The target was the HigA family addiction module antidote protein from Rickettsia.

Target sequence: MEPMGISQSKLARDIDVPVTRINNIIKHHRSISPDTALRLGKYFNINPRWWMNMQNQYDLELAEDEGWKITEDRIRTFSMAS

Starting antibody Fv, with heavy (HC) and light (LC) chains each numbered sequentially: VH: QVQLQESGPGLVKPSETLSLTCTVSGFLSGPSQYHWVRQAPGKGLEWLGVIFAGGVTYYNTPFTSRLTISVDTSKNQFSLKLSSVTAADTAVYYCARSEGEPLGHWGQGTLVTVSS VL: EIVLTQSPDFQSVTPKEKVTITCRASQSIGSYLHWYQQKPDQSPKLLIKHASTLVSGIPSRFSGSGSGTDFTLTINSLEAEDAATYYCQQAYELPLTFGQGTKLEIK

In silico complex, binder last:
């Protein structure tokens, strides 16, 4: 029985990147570059857009957790008389 | 050939955490993603989220604050935790596997009822 | 997120007849659309992937077509066993979304 996932080392070899790139994305929450998204899209046979969707969700959630609620009160909503 | 089996309590009290495990068995060819999908009685399918190798996840928008999907590769299992449940979370919960984009393998589903 | 609208919601059909189910996406999704069949008390089953590719083991009476926003599932000669609910699902972007379903019954 093969494992349900793959190791970081196998993933890195299969998409031709250093294993540290994979580790940095997973463990250190580094951004997924467009190059990495294309490589992962080909490897998993999925639309590379999925990887960018994941990055966007992470980035926005992180920014919100890092103090947006405090900062939000200092920002005015744009308004324009029509 | 690939088989998925959901397991966990069928009854959960409101405000508590729904916890399910999916056990994956059989021949696994190539890289895969694992999903949770639910279906309220008499309703359509609702996608909850996905987990990739290495633990990278994406959660559907309504669930980002309540949902955790995790994987234990040593046990060939992945799991769902949904916190602060209400009656609206009563549904049949499916685990599913994709190789590529389409959801080619599904578990049989397990009904989870949220009730006092 | 991408909304998929199926038509009709329900259809009662005569055996041996041709059945057409449509799925319309709220934006262009290329061919990133999949079709599933769900019989009562069963899990969904993948029928067609990427709009038109028939999955191995699925009867040839099933076919899919379309791209962009308008997609069609066709059953060319309906069998009694085809009574089920059918869902389209987009995989163009996350979150993945399903259509609301189309229930087919046999007259």
């Amino acid at each position: 029985m093969e494992p349900m996932g793959i190791s970081q080392s196998k993933l890195a070899r299969d998409i031709d990147v250093p294993v540290t790139r994979i580790n940095n994305i997973i463990k250190h929450h580094r951004s997924i570059s467009p190059d990495t998204a294309l490589r992962l899209g080909k490897y998993f046979n999925i639309n590379p857009r999925w990887w960018m969707n994941m990055q966007n969700q992470y980035d926005l959630e992180l920014a919100e957790d890092e103090g947006w609620k405090i900062t939000e009160d200092r920002i005015r909503t744009f308004s324009m008389a029509s | 050939q690939v088989q998925l089996q959901e397991s966990g309590p069928g009854l959960v009290k409101p405000s508590e955490t729904l916890s399910l495990t999916c056990t994956v068995s059989g021949f696994l060819s190539g890289p895969s993603q694992y999903h949770w999908v639910r279906q309220a009685p008499g309703k359509g399918l609702e996608w909850l989220g996905v987990i990739f190798a290495g633990g990278v996840t994406y959660y559907n928008t309504p669930f980002t604050s309540r949902l955790t999907i995790s994987v234990d590769t040593s046990k060939n299992q992945f799991s769902l935790k949904l916190s602060s449940v209400t009656a609206a979370d009563t549904a049949v919960y499916y685990c599913a596997r994709s190789e590529g984009e389409p959801l080619g393998h599904w578990g049989q589903g397990t009904l989870v009822t949220v009730s006092s | 997120e991408i909304v998929l609208t199926q038509s009709p919601d329900f259809q009662s059909v005569t055996p041996k007849e041709k059945v057409t189910i449509t799925c319309r996406a709220s934006q262009s999704i290329g061919s990133y659309l999949h079709w599933y069949q769900q019989k009562p008390d069963q899990s969904p089953k993948l029928l067609i992937k990427h709009a038109s590719t028939l999955v191995s083991g699925i009867p040839s009476r099933f076919s899919g077509s379309g791209s962009g926003t308008d997609f069609t599932l066709t059953i060319n000669s309906l069998e009694a066993e085809d009574a089920a609910t059918y869902y389209c699902q987009q995989a163009y972007e996350l979150p993945l979304t399903f259509g609301q379903g189309t229930k087919l019954e046999i007259k």

None of these binders was made or tested, so all structures and binding effects are predictions.

## Mutant 1: HC Glu101 and LC Leu94

Asparagine in place of HC Glu101, with glutamine in place of LC Leu94, ranked lower than the start. Both original residues had rested against target Trp50, and they had hydrogen-bonded to target Asn47 and Asn53, respectively. The mutant could not be placed reliably, and neither change could be blamed alone.

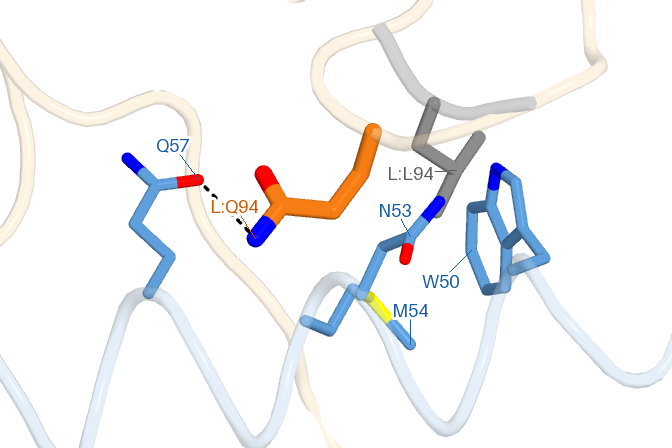
Glutamine (orange) in place of LC Leu94 (gray), with target Trp50, Asn53, Met54 and Gln57 (blue). Throughout, dashed lines are the polar contacts of just the one model drawn; the text follows the consensus of the predictions, so the two can differ.

## Mutant 2: HC Tyr34 and LC Glu93

Leucine in place of HC Tyr34 and aspartate in place of LC Glu93 together ranked about level with the start. The aspartate formed a salt bridge with target Arg49, but LC Tyr92 lost its hydrogen bond to that arginine, and HC position 34 let go of target Met4. Gains and losses may have cancelled.

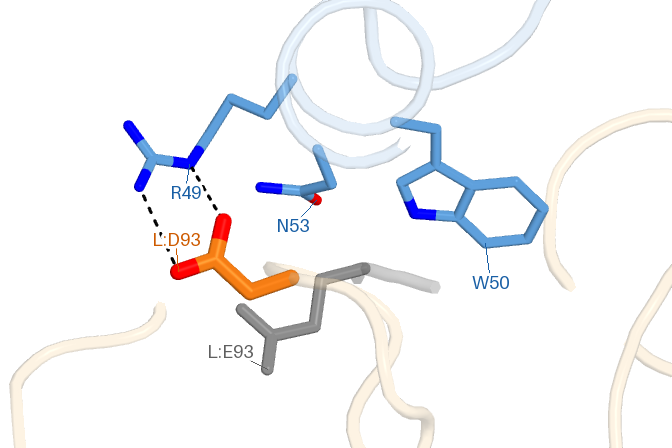
Aspartate in place of LC Glu93, near target Arg49, Trp50 and Asn53.

## Mutant 3: HC His35

Phenylalanine in place of HC His35 made little difference to the ranking. Histidine had only grazed target Trp50, whereas phenylalanine lay against it, an added contact that brought no evident benefit.

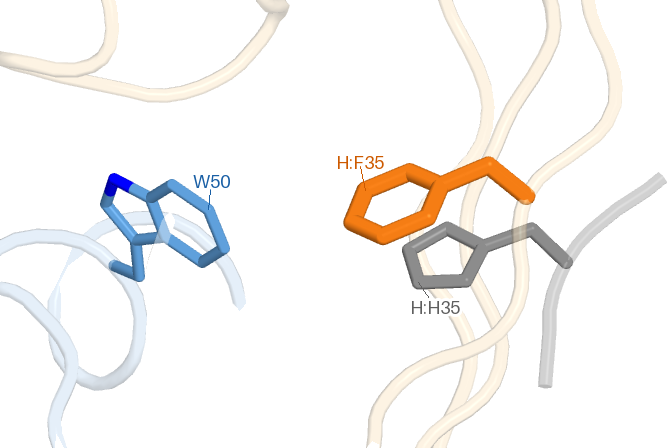
Phenylalanine in place of HC His35, beside target Trp50.

## Mutant 4: LC Leu94

Arginine in place of LC Leu94 was inferior by the score. Leucine had nestled against target Trp50 and Asn53, and a long, charged side chain probably suited that helical surface less well. The mutant's binding mode was uncertain.

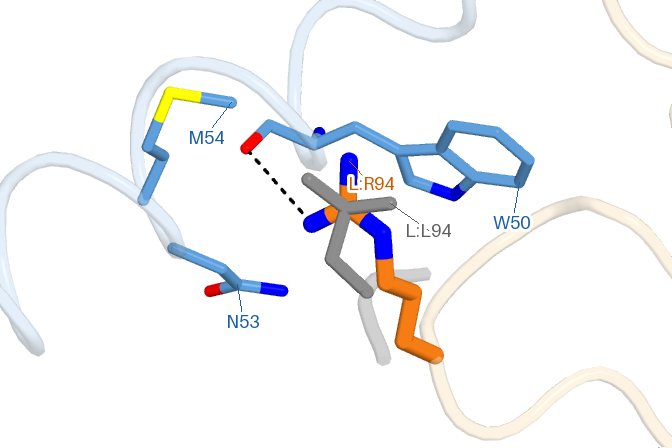
Arginine in place of LC Leu94, with target Trp50, Asn53 and Met54.

## Mutant 5: HC Phe52

With tyrosine in place of HC Phe52, the design ranked lower. Phenylalanine had sat among target Phe44, Ile46, Trp50, Trp51 and Met54. Burying a hydroxyl in this hydrophobic patch may have been costly, though no dependable structure emerged to support that idea.

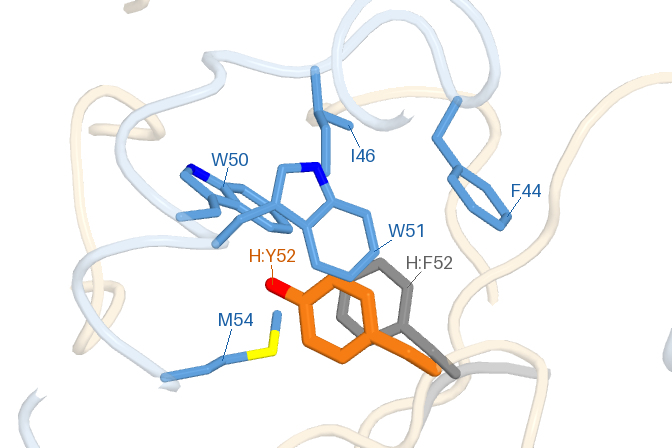
Tyrosine in place of HC Phe52, overlaid on the earlier pose among target Phe44, Ile46, Trp50, Trp51 and Met54.

## Mutant 6: LC Leu94

Tyrosine in place of LC Leu94 ranked below the start, which remained the best design so far. The new contacts were unresolved, but a broad ring may have fitted poorly where leucine had met target Trp50 and Asn53.

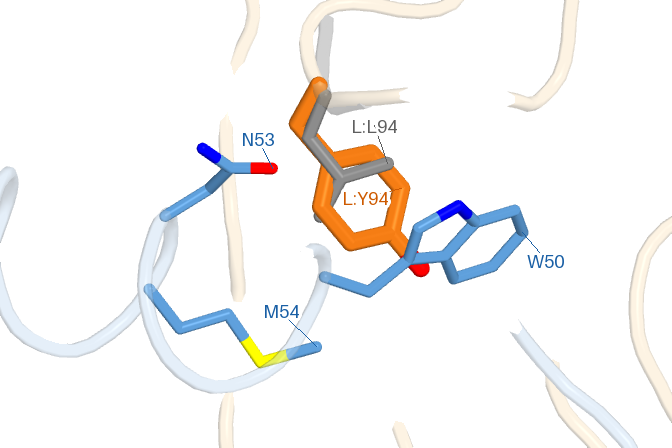
Tyrosine in place of LC Leu94, overlaid on the earlier pose beside target Trp50, Asn53 and Met54.

## Mutant 7: HC Ala53

Valine in place of HC Ala53 ranked higher and was carried forward. At this CDR-H2 position, alanine had touched target Ile6, while valine leaned on target Met4. Its extra methyl groups plausibly offered a better hydrophobic fit to that loop.

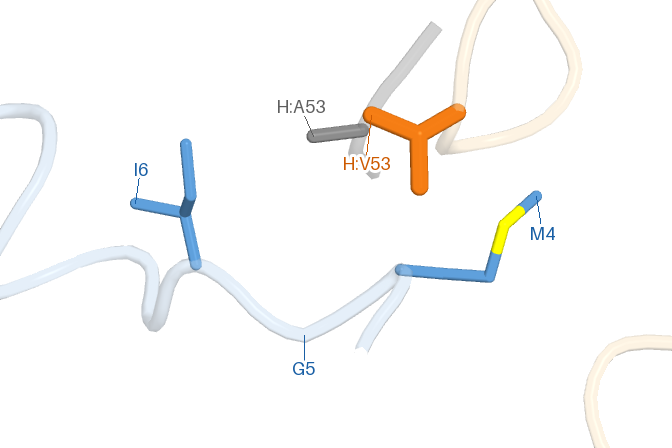
Valine in place of HC Ala53, beside target Met4, Gly5 and Ile6.

## Mutant 8: LC Tyr92

Phenylalanine in place of LC Tyr92 roughly tied with the best design so far. The hydrogen bond to target Arg49 disappeared, but the ring still lay against it, and the backbone still bonded to target Asn47. The hydroxyl seemed dispensable.

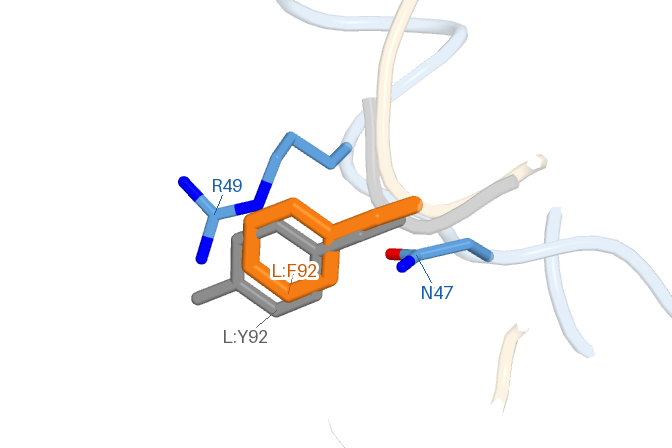
Phenylalanine in place of LC Tyr92, with target Asn47 and Arg49.

## Mutant 9: LC Ala91

Threonine in place of LC Ala91 proved inferior by the score. It kept the backbone hydrogen bond to target Trp50 and added packing against that residue, so the contacts did not explain the decline.

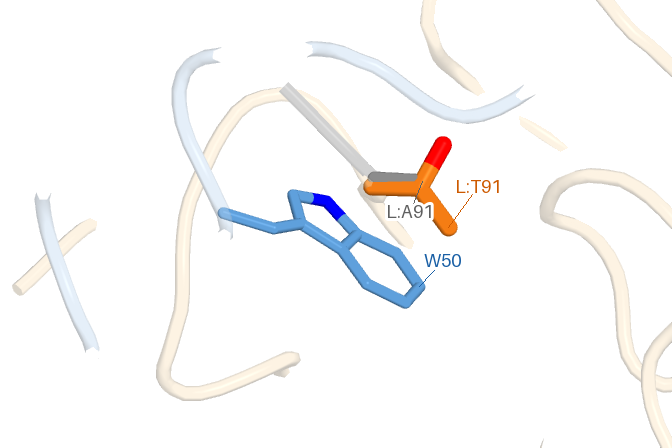
Threonine in place of LC Ala91, next to target Trp50.

## Mutant 10: HC Gly100

Aspartate in place of HC Gly100 ranked far lower. This CDR-H3 glycine had just brushed target Phe44, Asn45 and Ile46, and the mutant found no convincing placement. There may have been little room for a charged side chain, or the loop may have needed glycine's flexibility.

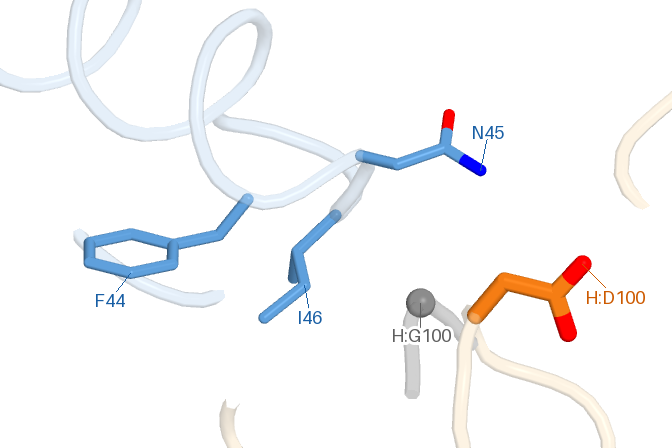
Aspartate in place of HC Gly100, near target Phe44, Asn45 and Ile46.

## Mutant 11: LC Leu94

Asparagine in place of LC Leu94 was far inferior by the score. Leucine had contacted target Trp50, Asn53 and Met54, while asparagine's position was uncertain. Every replacement tried here carried a polar or charged group, suggesting a preference for a medium-sized aliphatic side chain.

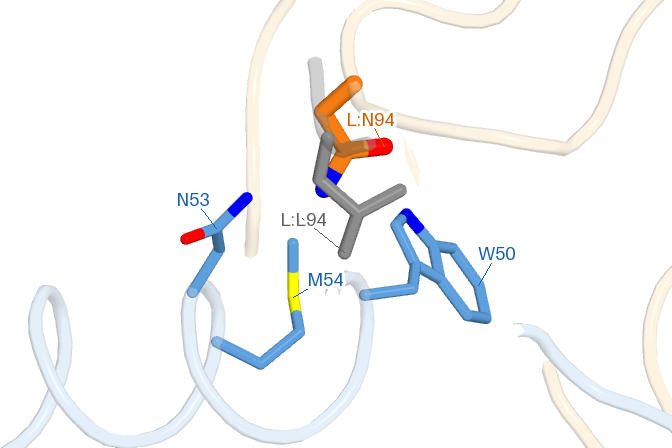
Asparagine in place of LC Leu94, with target Trp50, Asn53 and Met54.

## Mutant 12: HC Val53

Tyrosine in place of HC Val53 left the ranking about the same, so valine stayed. Tyrosine traded target Met4 for packing against Ile6, Leu11, Ile26 and Phe44, and hydrogen-bonded to the target backbone at Ile6, Ser7 and Gln8. Richer contacts did not mean stronger predicted binding.

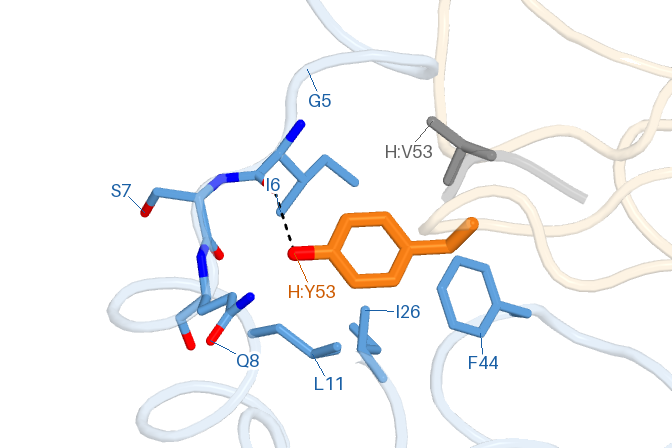
Tyrosine in place of HC Val53, among target Ile6, Ser7, Gln8, Leu11, Ile26 and Phe44.

## Mutant 13: HC Pro31

Glycine in place of HC Pro31 sent the ranking far lower. Proline had pressed against target Ile6 and Phe44, and no reliable complex was predicted without it. Glycine probably removed both a hydrophobic surface and a restraint on the shape of CDR-H1.

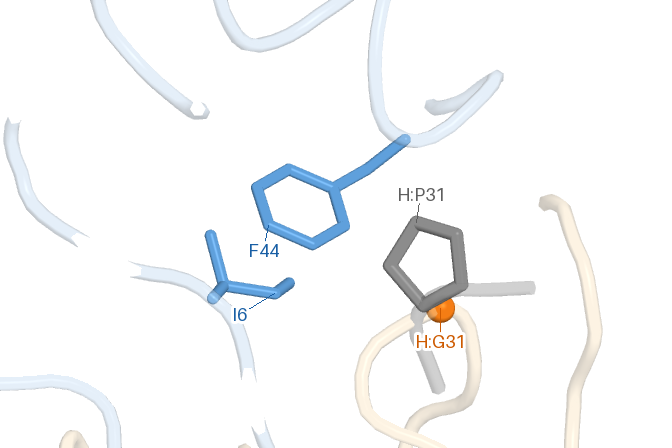
Glycine in place of HC Pro31, near target Ile6 and Phe44.

## Mutant 14: HC Gly54

Isoleucine in place of HC Gly54 was superior by the score and joined HC Val53 in the best design so far. Glycine had made no consistent contact, but isoleucine reached Leu11 and Ile26 on the target's helices. Covering this hydrophobic surface likely helped, as perhaps did a new contact between HC Val56 and target Trp51.

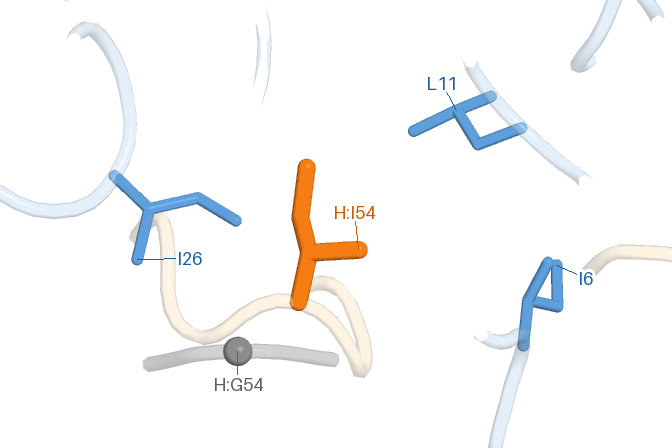
Isoleucine in place of HC Gly54, with target Ile6, Leu11 and Ile26.

## Mutant 15: LC Gly30

The ranking hardly moved with serine in place of LC Gly30, and the change was dropped. Neither residue engaged the target steadily from this spot in CDR-L1.

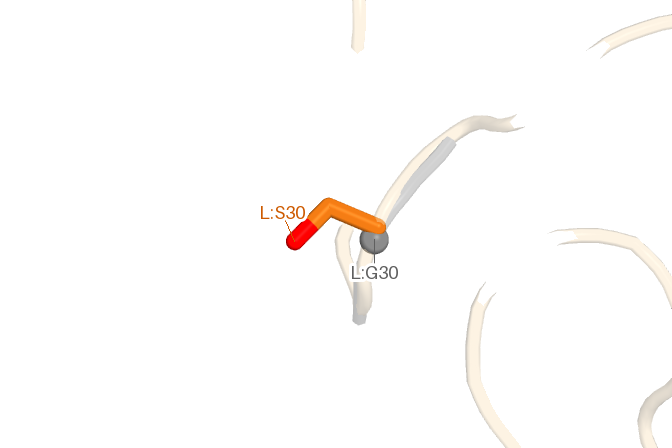
Serine in place of LC Gly30, with no target residue close enough to draw.

## Mutant 16: HC Phe52 and HC Glu101

Proline in place of HC Phe52, combined with aspartate in place of HC Glu101, ranked higher, and both changes were kept. Of the original residues' target contacts, proline retained only Met54 and aspartate only Trp50.

The binder also shifted. HC Val24 met target Met1, HC Pro31 gained target Met4, and HC Ser32 formed a backbone hydrogen bond with target Pro3, although HC Leu28 and HC Tyr34 lost Met4. This new seating may explain the gain, but neither change was tried alone.

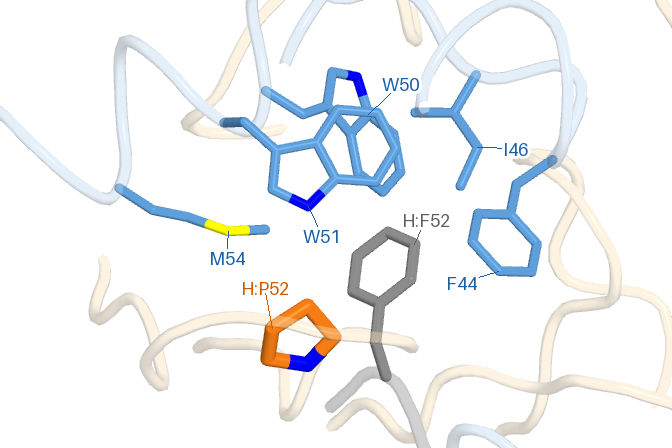
Proline in place of HC Phe52, with target Phe44, Ile46, Trp50, Trp51 and Met54.

## Mutant 17: HC Val56

Tryptophan in place of HC Val56 was comparable by the score and was not retained. It kept valine's contacts with target Met54 and Tyr58 and extended to target Ser31, Ile32 and Gln55. Contacts lost elsewhere with target Met1, Pro3 and Met4 possibly offset that reach.

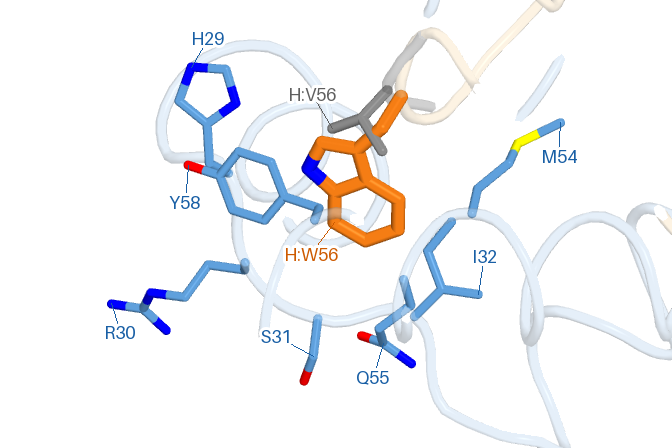
Tryptophan in place of HC Val56, among target Ser31, Ile32, Met54, Gln55 and Tyr58.

## Mutant 18: HC Val56

Proline in place of HC Val56 ranked about even with the best design so far, so valine remained. Both touched target Met54 and Tyr58, which may have sufficed despite some lost contacts with target Met1 and Pro3.

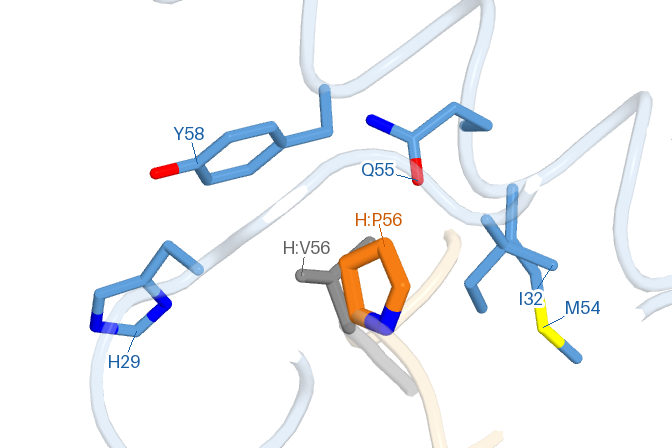
Proline in place of HC Val56, near target His29, Ile32, Met54, Gln55 and Tyr58.

## The final design

Mutant 16 was the best overall and ranked far higher than the start. It carried four HC changes: proline in place of Phe52, valine in place of Ala53, isoleucine in place of Gly54 and aspartate in place of Glu101.

Final sequences: VH: QVQLQESGPGLVKPSETLSLTCTVSGFLSGPSQYHWVRQAPGKGLEWLGVIPVIGVTYYNTPFTSRLTISVDTSKNQFSLKLSSVTAADTAVYYCARSEGDPLGHWGQGTLVTVSS VL: EIVLTQSPDFQSVTPKEKVTITCRASQSIGSYLHWYQQKPDQSPKLLIKHASTLVSGIPSRFSGSGSGTDFTLTINSLEAEDAATYYCQQAYELPLTFGQGTKLEIK

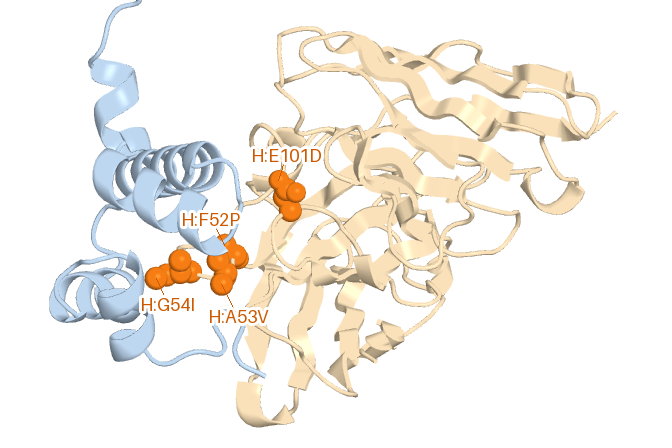
The final complex, with the target pale blue, the binder pale orange and the changed side chains as orange spheres.

## What the predictions favored

The predictions favored branched hydrophobic side chains at HC positions 53 and 54. In the final model, HC Val53 lay against target Met4 and Phe44, and HC Ile54 against target Ile25, Ile26, Leu40 and Trp51. HC Pro52 and HC Asp101 were supported as a pair, in a pose where the HC framework gathered around target Met1.

Target Trp50 was a hub, contacted by HC His35, HC Asp101, LC Ala91, LC Leu94 and LC Leu96, among others. The rankings favored keeping an aliphatic leucine at LC 94, a small alanine at LC 91, a rigid proline at HC 31 and glycine at HC 100. They disfavored polar or charged replacements for LC Leu94 and tyrosine at HC 52, while large aromatics at HC 53 or 56 added local contacts without improving predicted binding.